A proline sits at the heart of this binding site, on a stretch of the target that also offers exposed backbone and, close by, the side of a helix bearing acidic residues. The target is an anti-sigma factor antagonist from Streptomycetaceae, possibly a single domain of the full protein, and the binder is a nanobody. All structures here are computer models, and the binding outcomes are predictions drawn from them, not measurements.

Target sequence: MVIQGASGYGNGDADGQRFSVSVRPGVETVVVALSGELDHDTAAPLRDALEEAVSSGARRVLADCTGLSFCDSTGLNALLQARLAAEGTGARLELAALQPVVARMFQIAGADEVFRTYESLDEALAQD

Starting nanobody: EVQLVESGGGLVQAGGSLRLSCVASGITKLPSFMAWYRQPPGNERDWVATIGRTTTSYADSVKGRFTVSRDNAKNTLYLQMNSLEPEDTATYYCWDQKNNIWGQGTLVTVSS

A model of the two together, with the target as the first chain:
Amino acid sequence: MVIQGASGYGNGDADGQRFSVSVRPGVETVVVALSGELDHDTAAPLRDALEEAVSSGARRVLADCTGLSFCDSTGLNALLQARLAAEGTGARLELAALQPVVARMFQIAGADEVFRTYESLDEALAQD
Amino acid sequence: EVQLVESGGGLVQAGGSLRLSCVASGITKLPSFMAWYRQPPGNERDWVATIGRTTTSYADSVKGRFTVSRDNAKNTLYLQMNSLEPEDTATYYCWDQKNNIWGQGTLVTVSS
């Protein structure tokens, strides 16, 4: 099990919990909430959570990126691989609430057209 | 066919602990994702914790105080609640994601 640090307080926090995931399952949609910085050192918890969400039989996996403050090319690749895995089972991986800095990184990397994205988690959940 | 029955609720003083159980019947093993929700008096049902095959997740309000676990031999899901606060007062429900089945709930009252 990965460490579940939901949020840090204060400026200049020590980097003891740089990234965490939180899974909130629904009937058709499993919400995977991302918090912190996603990179090569922190991607394993994301891969584990997404694999389990896909195997649950849900038709849709929704990555809530409200708390995702950083994502490098390794983190983006982890999301791309998860999207491919979901499609292989007939499910979809979609993103919600990308922060501007992460959305810009996706745009620069040419990935902004790869994912279906929503401005907010509420908007994404209304698609049921 | 699948039924979930919660137990372990009761009255406890702030700072105290309770352990809730959710026994699943009509199945041979617990499904992948199980969750605890709670409904405070007069409010909507809120997510508390999730347990899957490889993951556990908690709402921010309970992190560090609550622990979800499962005993597959007994088809039982547990919620260990420590350092209870009056705002934890609610009816607690377990939920089977795959079958979309709720238990009947068990009331937890935390007095100040």

Residues are numbered sequentially along each chain, not by an antibody scheme.

The proline is the target's Pro25. At the start, the binder's Phe33 in CDR1 lies against it, as do Trp95 and Gln97 in CDR3. CDR2 runs between the target's strand at Val23 and its helix at Glu52. Each variant is built on the best design so far, called the working design, and is compared with it.

## Positions 50, 56 and 58

The first variant has glutamate in place of Thr50, serine in place of Thr56 and asparagine in place of Tyr58, all in CDR2. Predicted binding is much weaker, and no reliable complex emerges.

The binder's Thr50 hydrogen-bonds to the backbone of the target's Val23 and touches Pro25, whereas the other two residues contribute little direct contact. A longer, charged side chain beside that backbone is a plausible culprit, but the three replacements cannot be separated.

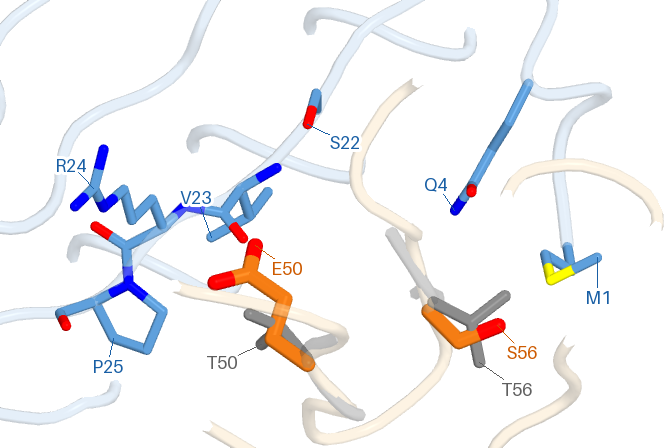
Glu50 and Ser56, overlaid on the earlier complex near the target's Ser22, Val23 and Pro25, with old side chains gray, new ones orange and target residues blue. The close-ups each come from a single predicted structure, whose polar contacts are dashed; only those that persist from model to model count as bonds in the text.

## Asparagine at 57

Asparagine in place of Ser57 is predicted to be strongly deleterious.

This CDR2 serine nestles against the target's Ser22 and Val23 and hydrogen-bonds to the Val23 backbone. Asparagine can form such bonds too, but its polar atoms sit farther out, which may spoil the fit. The model finds no dependable placement for the variant.

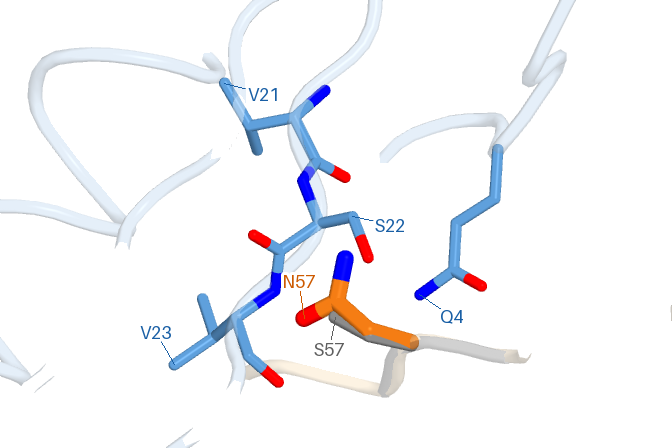
Asn57 in place of serine, overlaid on the earlier complex beside the target's Val21, Ser22 and Val23.

## Lysine at 57

With lysine in place of Ser57, predicted binding is again far weaker.

The binding arrangement is too uncertain to show new contacts. A long, flexible, charged chain seems a poor substitute for a hydroxyl held close to the target's strand.

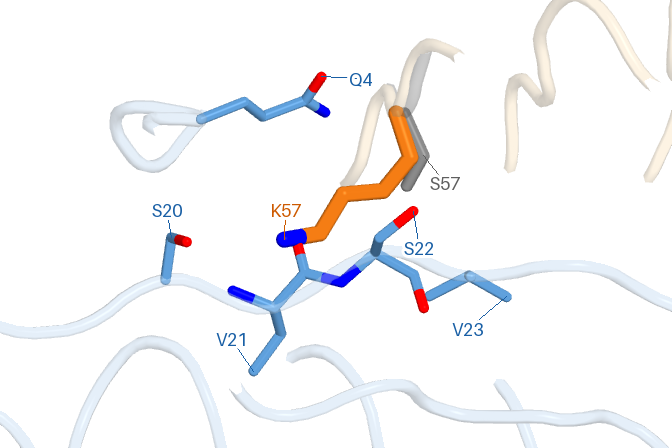
Lys57 in place of serine, overlaid on the earlier complex along the target's Ser20 to Val23.

## Threonine at 57

Threonine in place of Ser57 also makes predicted binding much weaker.

Threonine keeps the hydroxyl and adds only a methyl group, yet no trustworthy complex results. The likely lesson is that space against the target's Ser22 and Val23 matters as much as the ability to hydrogen-bond.

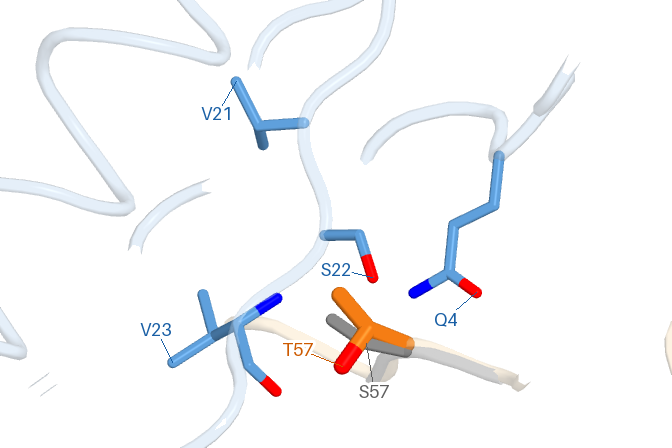
Thr57 in place of serine, overlaid on the earlier complex next to the target's Ser22 and Val23.

## Tyrosine at 56

Tyrosine in place of Thr56 is predicted to be neutral.

The binder's threonine has no consistent partner, while the tyrosine reaches the target's Gly5 and Asp13 and hydrogen-bonds to the latter. The binder shifts, bringing its Trp95 against the target's Val27. These added contacts yield no clear gain, perhaps because holding a flexible part of the target in place has a cost. The starting sequence remains the working design.

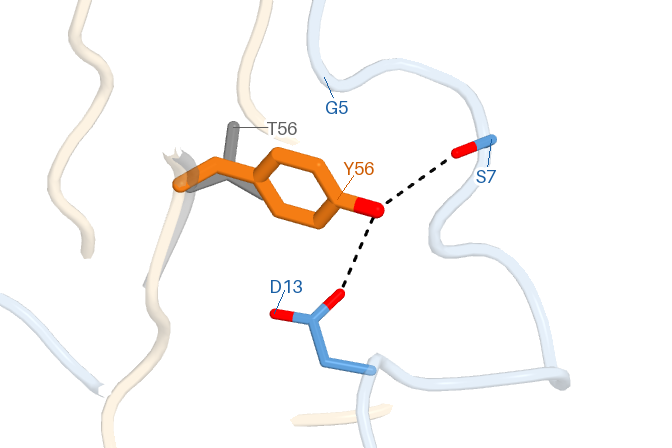
Tyr56 in place of threonine near the target's Gly5, Ser7 and Asp13, with the old binder overlaid on the new complex.

## Leucine at 57

Predicted binding is weaker with leucine in place of Ser57.

Leucine cannot supply a side-chain hydrogen bond to the target's Val23. The nanobody docks differently, with Leu57 against the target's Ser73, Thr74 and Asn77. Every substitute tried here is larger than serine, which suggests that the original site has no room to spare.

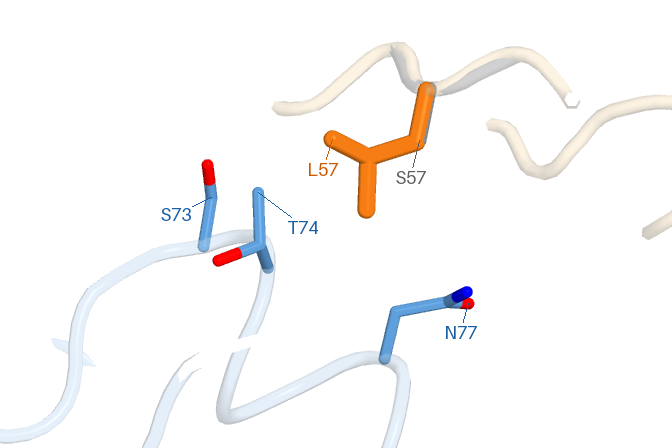
Leu57 in place of serine by the target's Ser73, Thr74 and Asn77, with the old binder overlaid on the new complex.

## Asparagine at 33

Asparagine in place of Phe33, in CDR1, is predicted to be highly deleterious.

The phenyl ring fills a largely nonpolar hollow lined by the target's Val23, Pro25 and Val30 on one side and Glu52, Ala53 and Ser56 on the other. A small polar amide would probably leave much of it empty, and the model no longer settles on a binding mode.

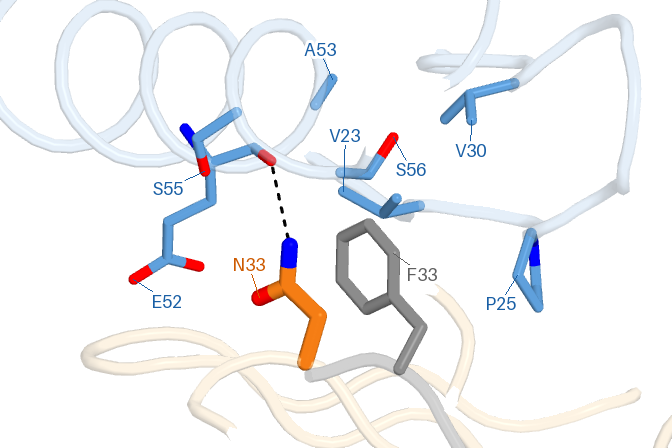
Asn33 in place of phenylalanine among the target's Val23, Pro25, Val30, Glu52, Ala53 and Ser56.

## Positions 52, 57 and 58

This variant combines glutamine in place of Gly52, aspartate in place of Ser57 and asparagine in place of Tyr58. Its predicted binding is far weaker.

The binder's Gly52 and Tyr58 only graze the target, at Glu52 and Ser22 respectively. No credible complex forms. Losing Ser57 could be enough to explain this, although the other replacements may contribute.

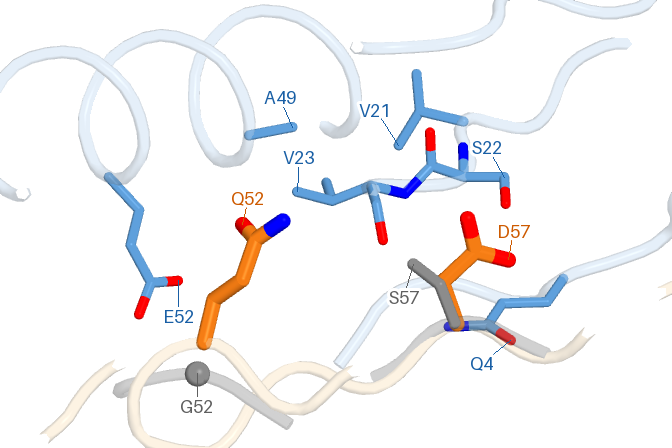
Asp57 and Gln52, overlaid on the earlier complex near the target's Ser22, Val23, Ala49 and Glu52.

## Glycine at 32

Glycine in place of Ser32 is predicted to be beneficial.

Both residues merely brush the target's Glu52, so direct contacts do not explain the gain. The binder does shift, and glycine's backbone freedom may help the neighboring Phe33 settle. This variant becomes the working design.

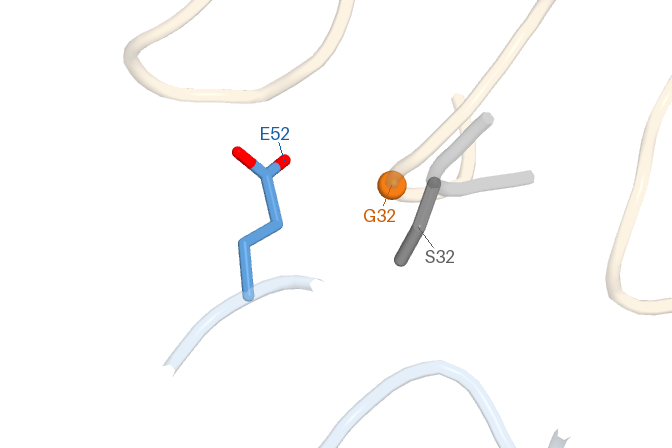
Gly32 in place of serine near the target's Glu52.

## Positions 33, 53 and 57

Tryptophan in place of Phe33, isoleucine in place of Arg53 and asparagine in place of Ser57 together leave predicted binding much weaker.

In the working design, the binder's Arg53 forms a salt bridge with the target's Glu51, which isoleucine cannot do. Tryptophan may also be too big for the hollow. With no reliable complex, and with Asn57 already predicted to be very harmful alone, neither idea is really tested.

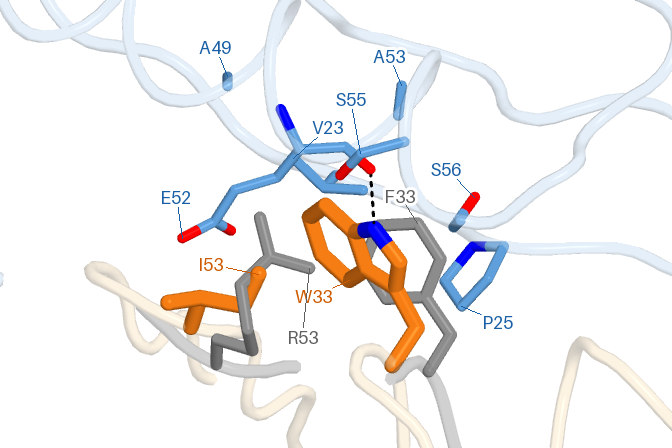
Trp33 and Ile53 in place of phenylalanine and arginine, near the target's Val23, Pro25, Glu52 and Ser56.

## Isoleucine at 55

Predicted binding is stronger with isoleucine in place of Thr55.

The binder's threonine, in CDR2, rests against the target's Ala49. Isoleucine keeps that contact and also reaches Val23. It has the same branched base but trades the hydroxyl for more hydrocarbon, which seems to suit the nonpolar gap between helix and strand. Ile55 joins Gly32 in the working design.

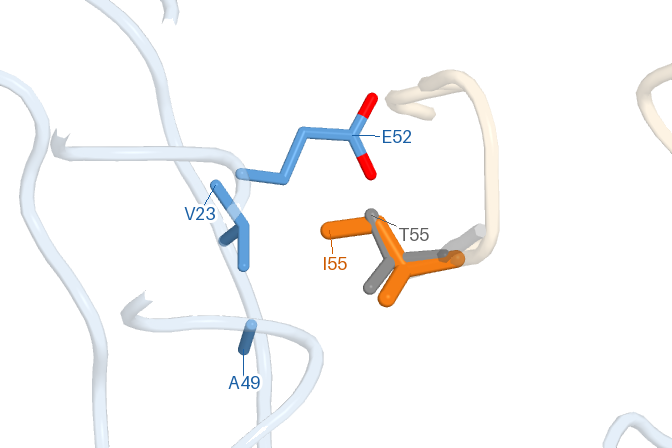
Ile55 in place of threonine among the target's Val23, Ala49 and Glu52, with the old binder overlaid on the new complex.

## Tyrosine at 97

Tyrosine in place of Gln97, in CDR3, is predicted to be strongly deleterious.

The glutamine touches the target's Pro25 and hydrogen-bonds to the backbone of Gly26. The variant binds elsewhere in the model, with Tyr97 against the target's Leu80 and Val114 and a backbone hydrogen bond involving Arg83. In this sequence context, the ring apparently does not make up for what the glutamine provides.

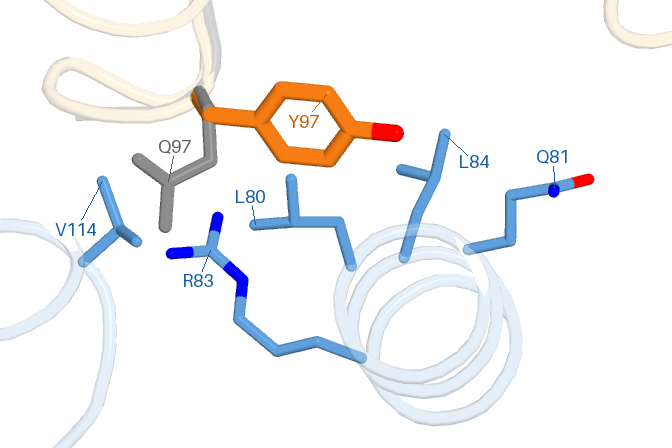
Tyr97 in place of glutamine by the target's Leu80, Arg83 and Val114, with the old binder overlaid on the new complex.

## Positions 32, 50 and 100

Here threonine stands in place of Gly32, arginine in place of Thr50 and leucine in place of Asn100. Predicted binding is far weaker.

The variant gives up the favorable glycine, puts a bulky charge where Thr50 meets the target's Val23 backbone, and alters the CDR3 residue touching the target's Val27. Its placement is unresolved. Both variants that replace Thr50 fare badly, but neither isolates that position.

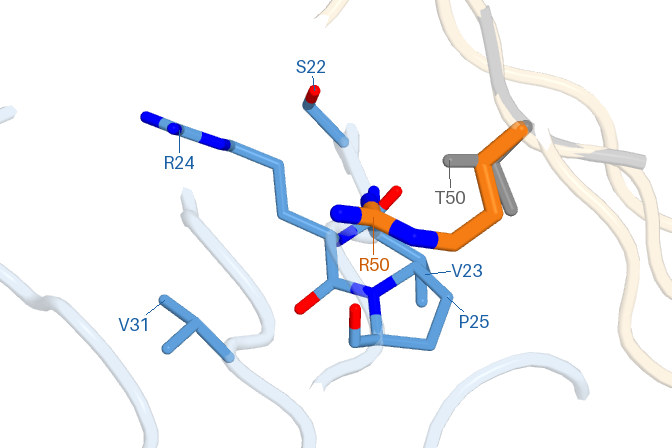
Arg50 in place of threonine, overlaid on the earlier complex beside the target's Val23, Arg24 and Pro25.

## Positions 33, 52 and 55

Leucine in place of Phe33, valine in place of Gly52 and valine in place of Ile55 are together predicted to be deleterious.

Leu33 only skims the hollow that phenylalanine fills. The binder's Val52 meets the target's Val23 and Glu52, while Val55 leaves Val23 and Ala49 for Pro45. As the nanobody shifts, its Tyr37 and Trp47 reach the target's Pro25 and its Arg53 reaches Asp48, but Arg53 and Thr54 lose their hydrogen bonds to the target's Glu52. The new contacts seem too little to repay a looser center.

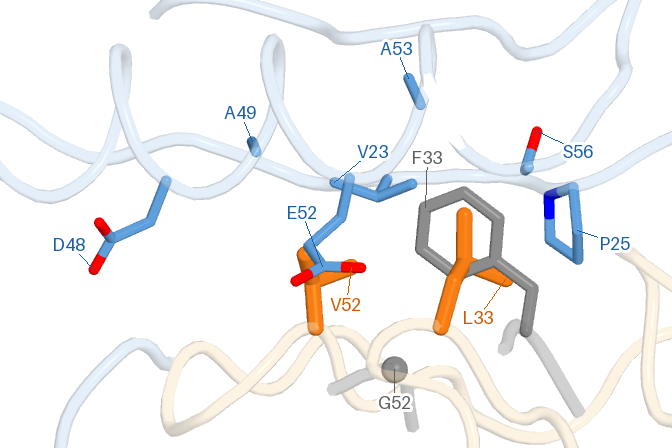
Leu33 and Val52 in place of phenylalanine and glycine, near the target's Val23, Pro25, Glu52 and Ala53.

## Positions 33, 54 and 95

With asparagine in place of Phe33, valine in place of Thr54 and leucine in place of Trp95, predicted binding is much weaker.

The replacements remove both aromatic rings around the target's Pro25, along with a hydroxyl that bonds to its Glu52. The nanobody relocates: Asn33 lies by the target's Ala109, Gly110 and Val114, Val54 by Ile108, and Leu95 by Leu84. Asn33 is severely deleterious by itself in the predictions, so little can be concluded about the other two.

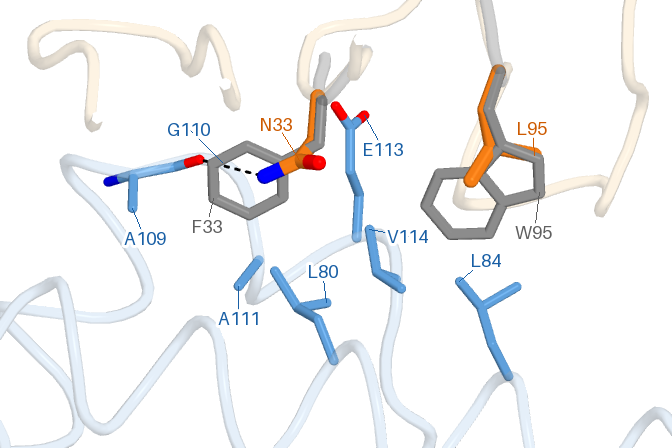
Asn33 and Leu95 near the target's Leu84, Ala109, Gly110 and Val114, with the old binder overlaid on the new complex.

## Positions 28, 54 and 97

This variant carries isoleucine in place of Thr28, arginine in place of Thr54 and tyrosine in place of Gln97. Predicted binding is much stronger.

The binder's position 28, in CDR1, has no lasting target contact before or after. Arg54 exchanges threonine's hydrogen bonds to the target's Glu52 for a salt bridge with Asp48. Tyr97 gives up the bond to the target's Gly26 but spreads over Pro25, Val30, Ser56 and Ala58.

A shift of the binder brings its Trp47 to the target's Val23 and its Thr56 to Gly5. Its Ile55 moves from Ala49 to Asp48, and its Asn100 leaves Val27.

Tyr97 alone is predicted to be very harmful on the same background, so its companions change the result. The salt bridge may hold the nanobody where the ring can fit, but no single replacement can be credited. All three are kept.

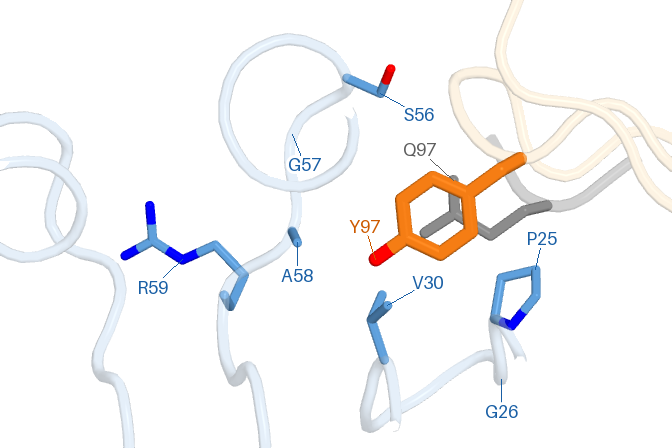
Tyr97 in place of glutamine among the target's Pro25, Val30, Ser56 and Ala58.

This last variant is the best overall, carrying Ile28, Gly32, Arg54, Ile55 and Tyr97. Its interface is confidently modeled, and its predicted binding is far stronger than that of the start.

Final nanobody: EVQLVESGGGLVQAGGSLRLSCVASGIIKLPGFMAWYRQPPGNERDWVATIGRRITSYADSVKGRFTVSRDNAKNTLYLQMNSLEPEDTATYYCWDYKNNIWGQGTLVTVSS

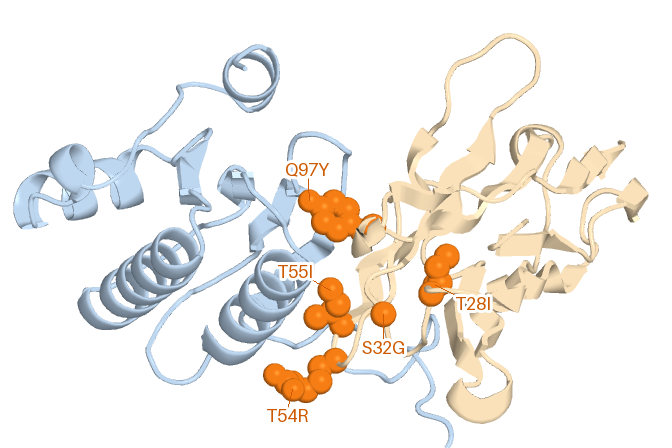
The whole final complex, with the target pale blue, the binder pale orange and side chains that differ from the start as orange spheres.

For this target, the predictions favor a nonpolar center around its Pro25: the binder's Phe33 filling the hollow between strand and helix, with Trp95 alongside. They favor short hydroxyl side chains bonded to the target's Val23 backbone, clearly serine at binder position 57 and probably threonine at 50. Glycine is preferred at binder position 32, and isoleucine at 55, where it reaches the target's Val23. Arg54, paired with the target's Asp48, and Tyr97, covering its Pro25 and Val30, are favored as part of a set that includes Ile28.

The predictions argue against anything larger than serine at binder position 57, a small polar residue at 33 and tyrosine at 97 on its own, and more tentatively against long charged side chains at 50.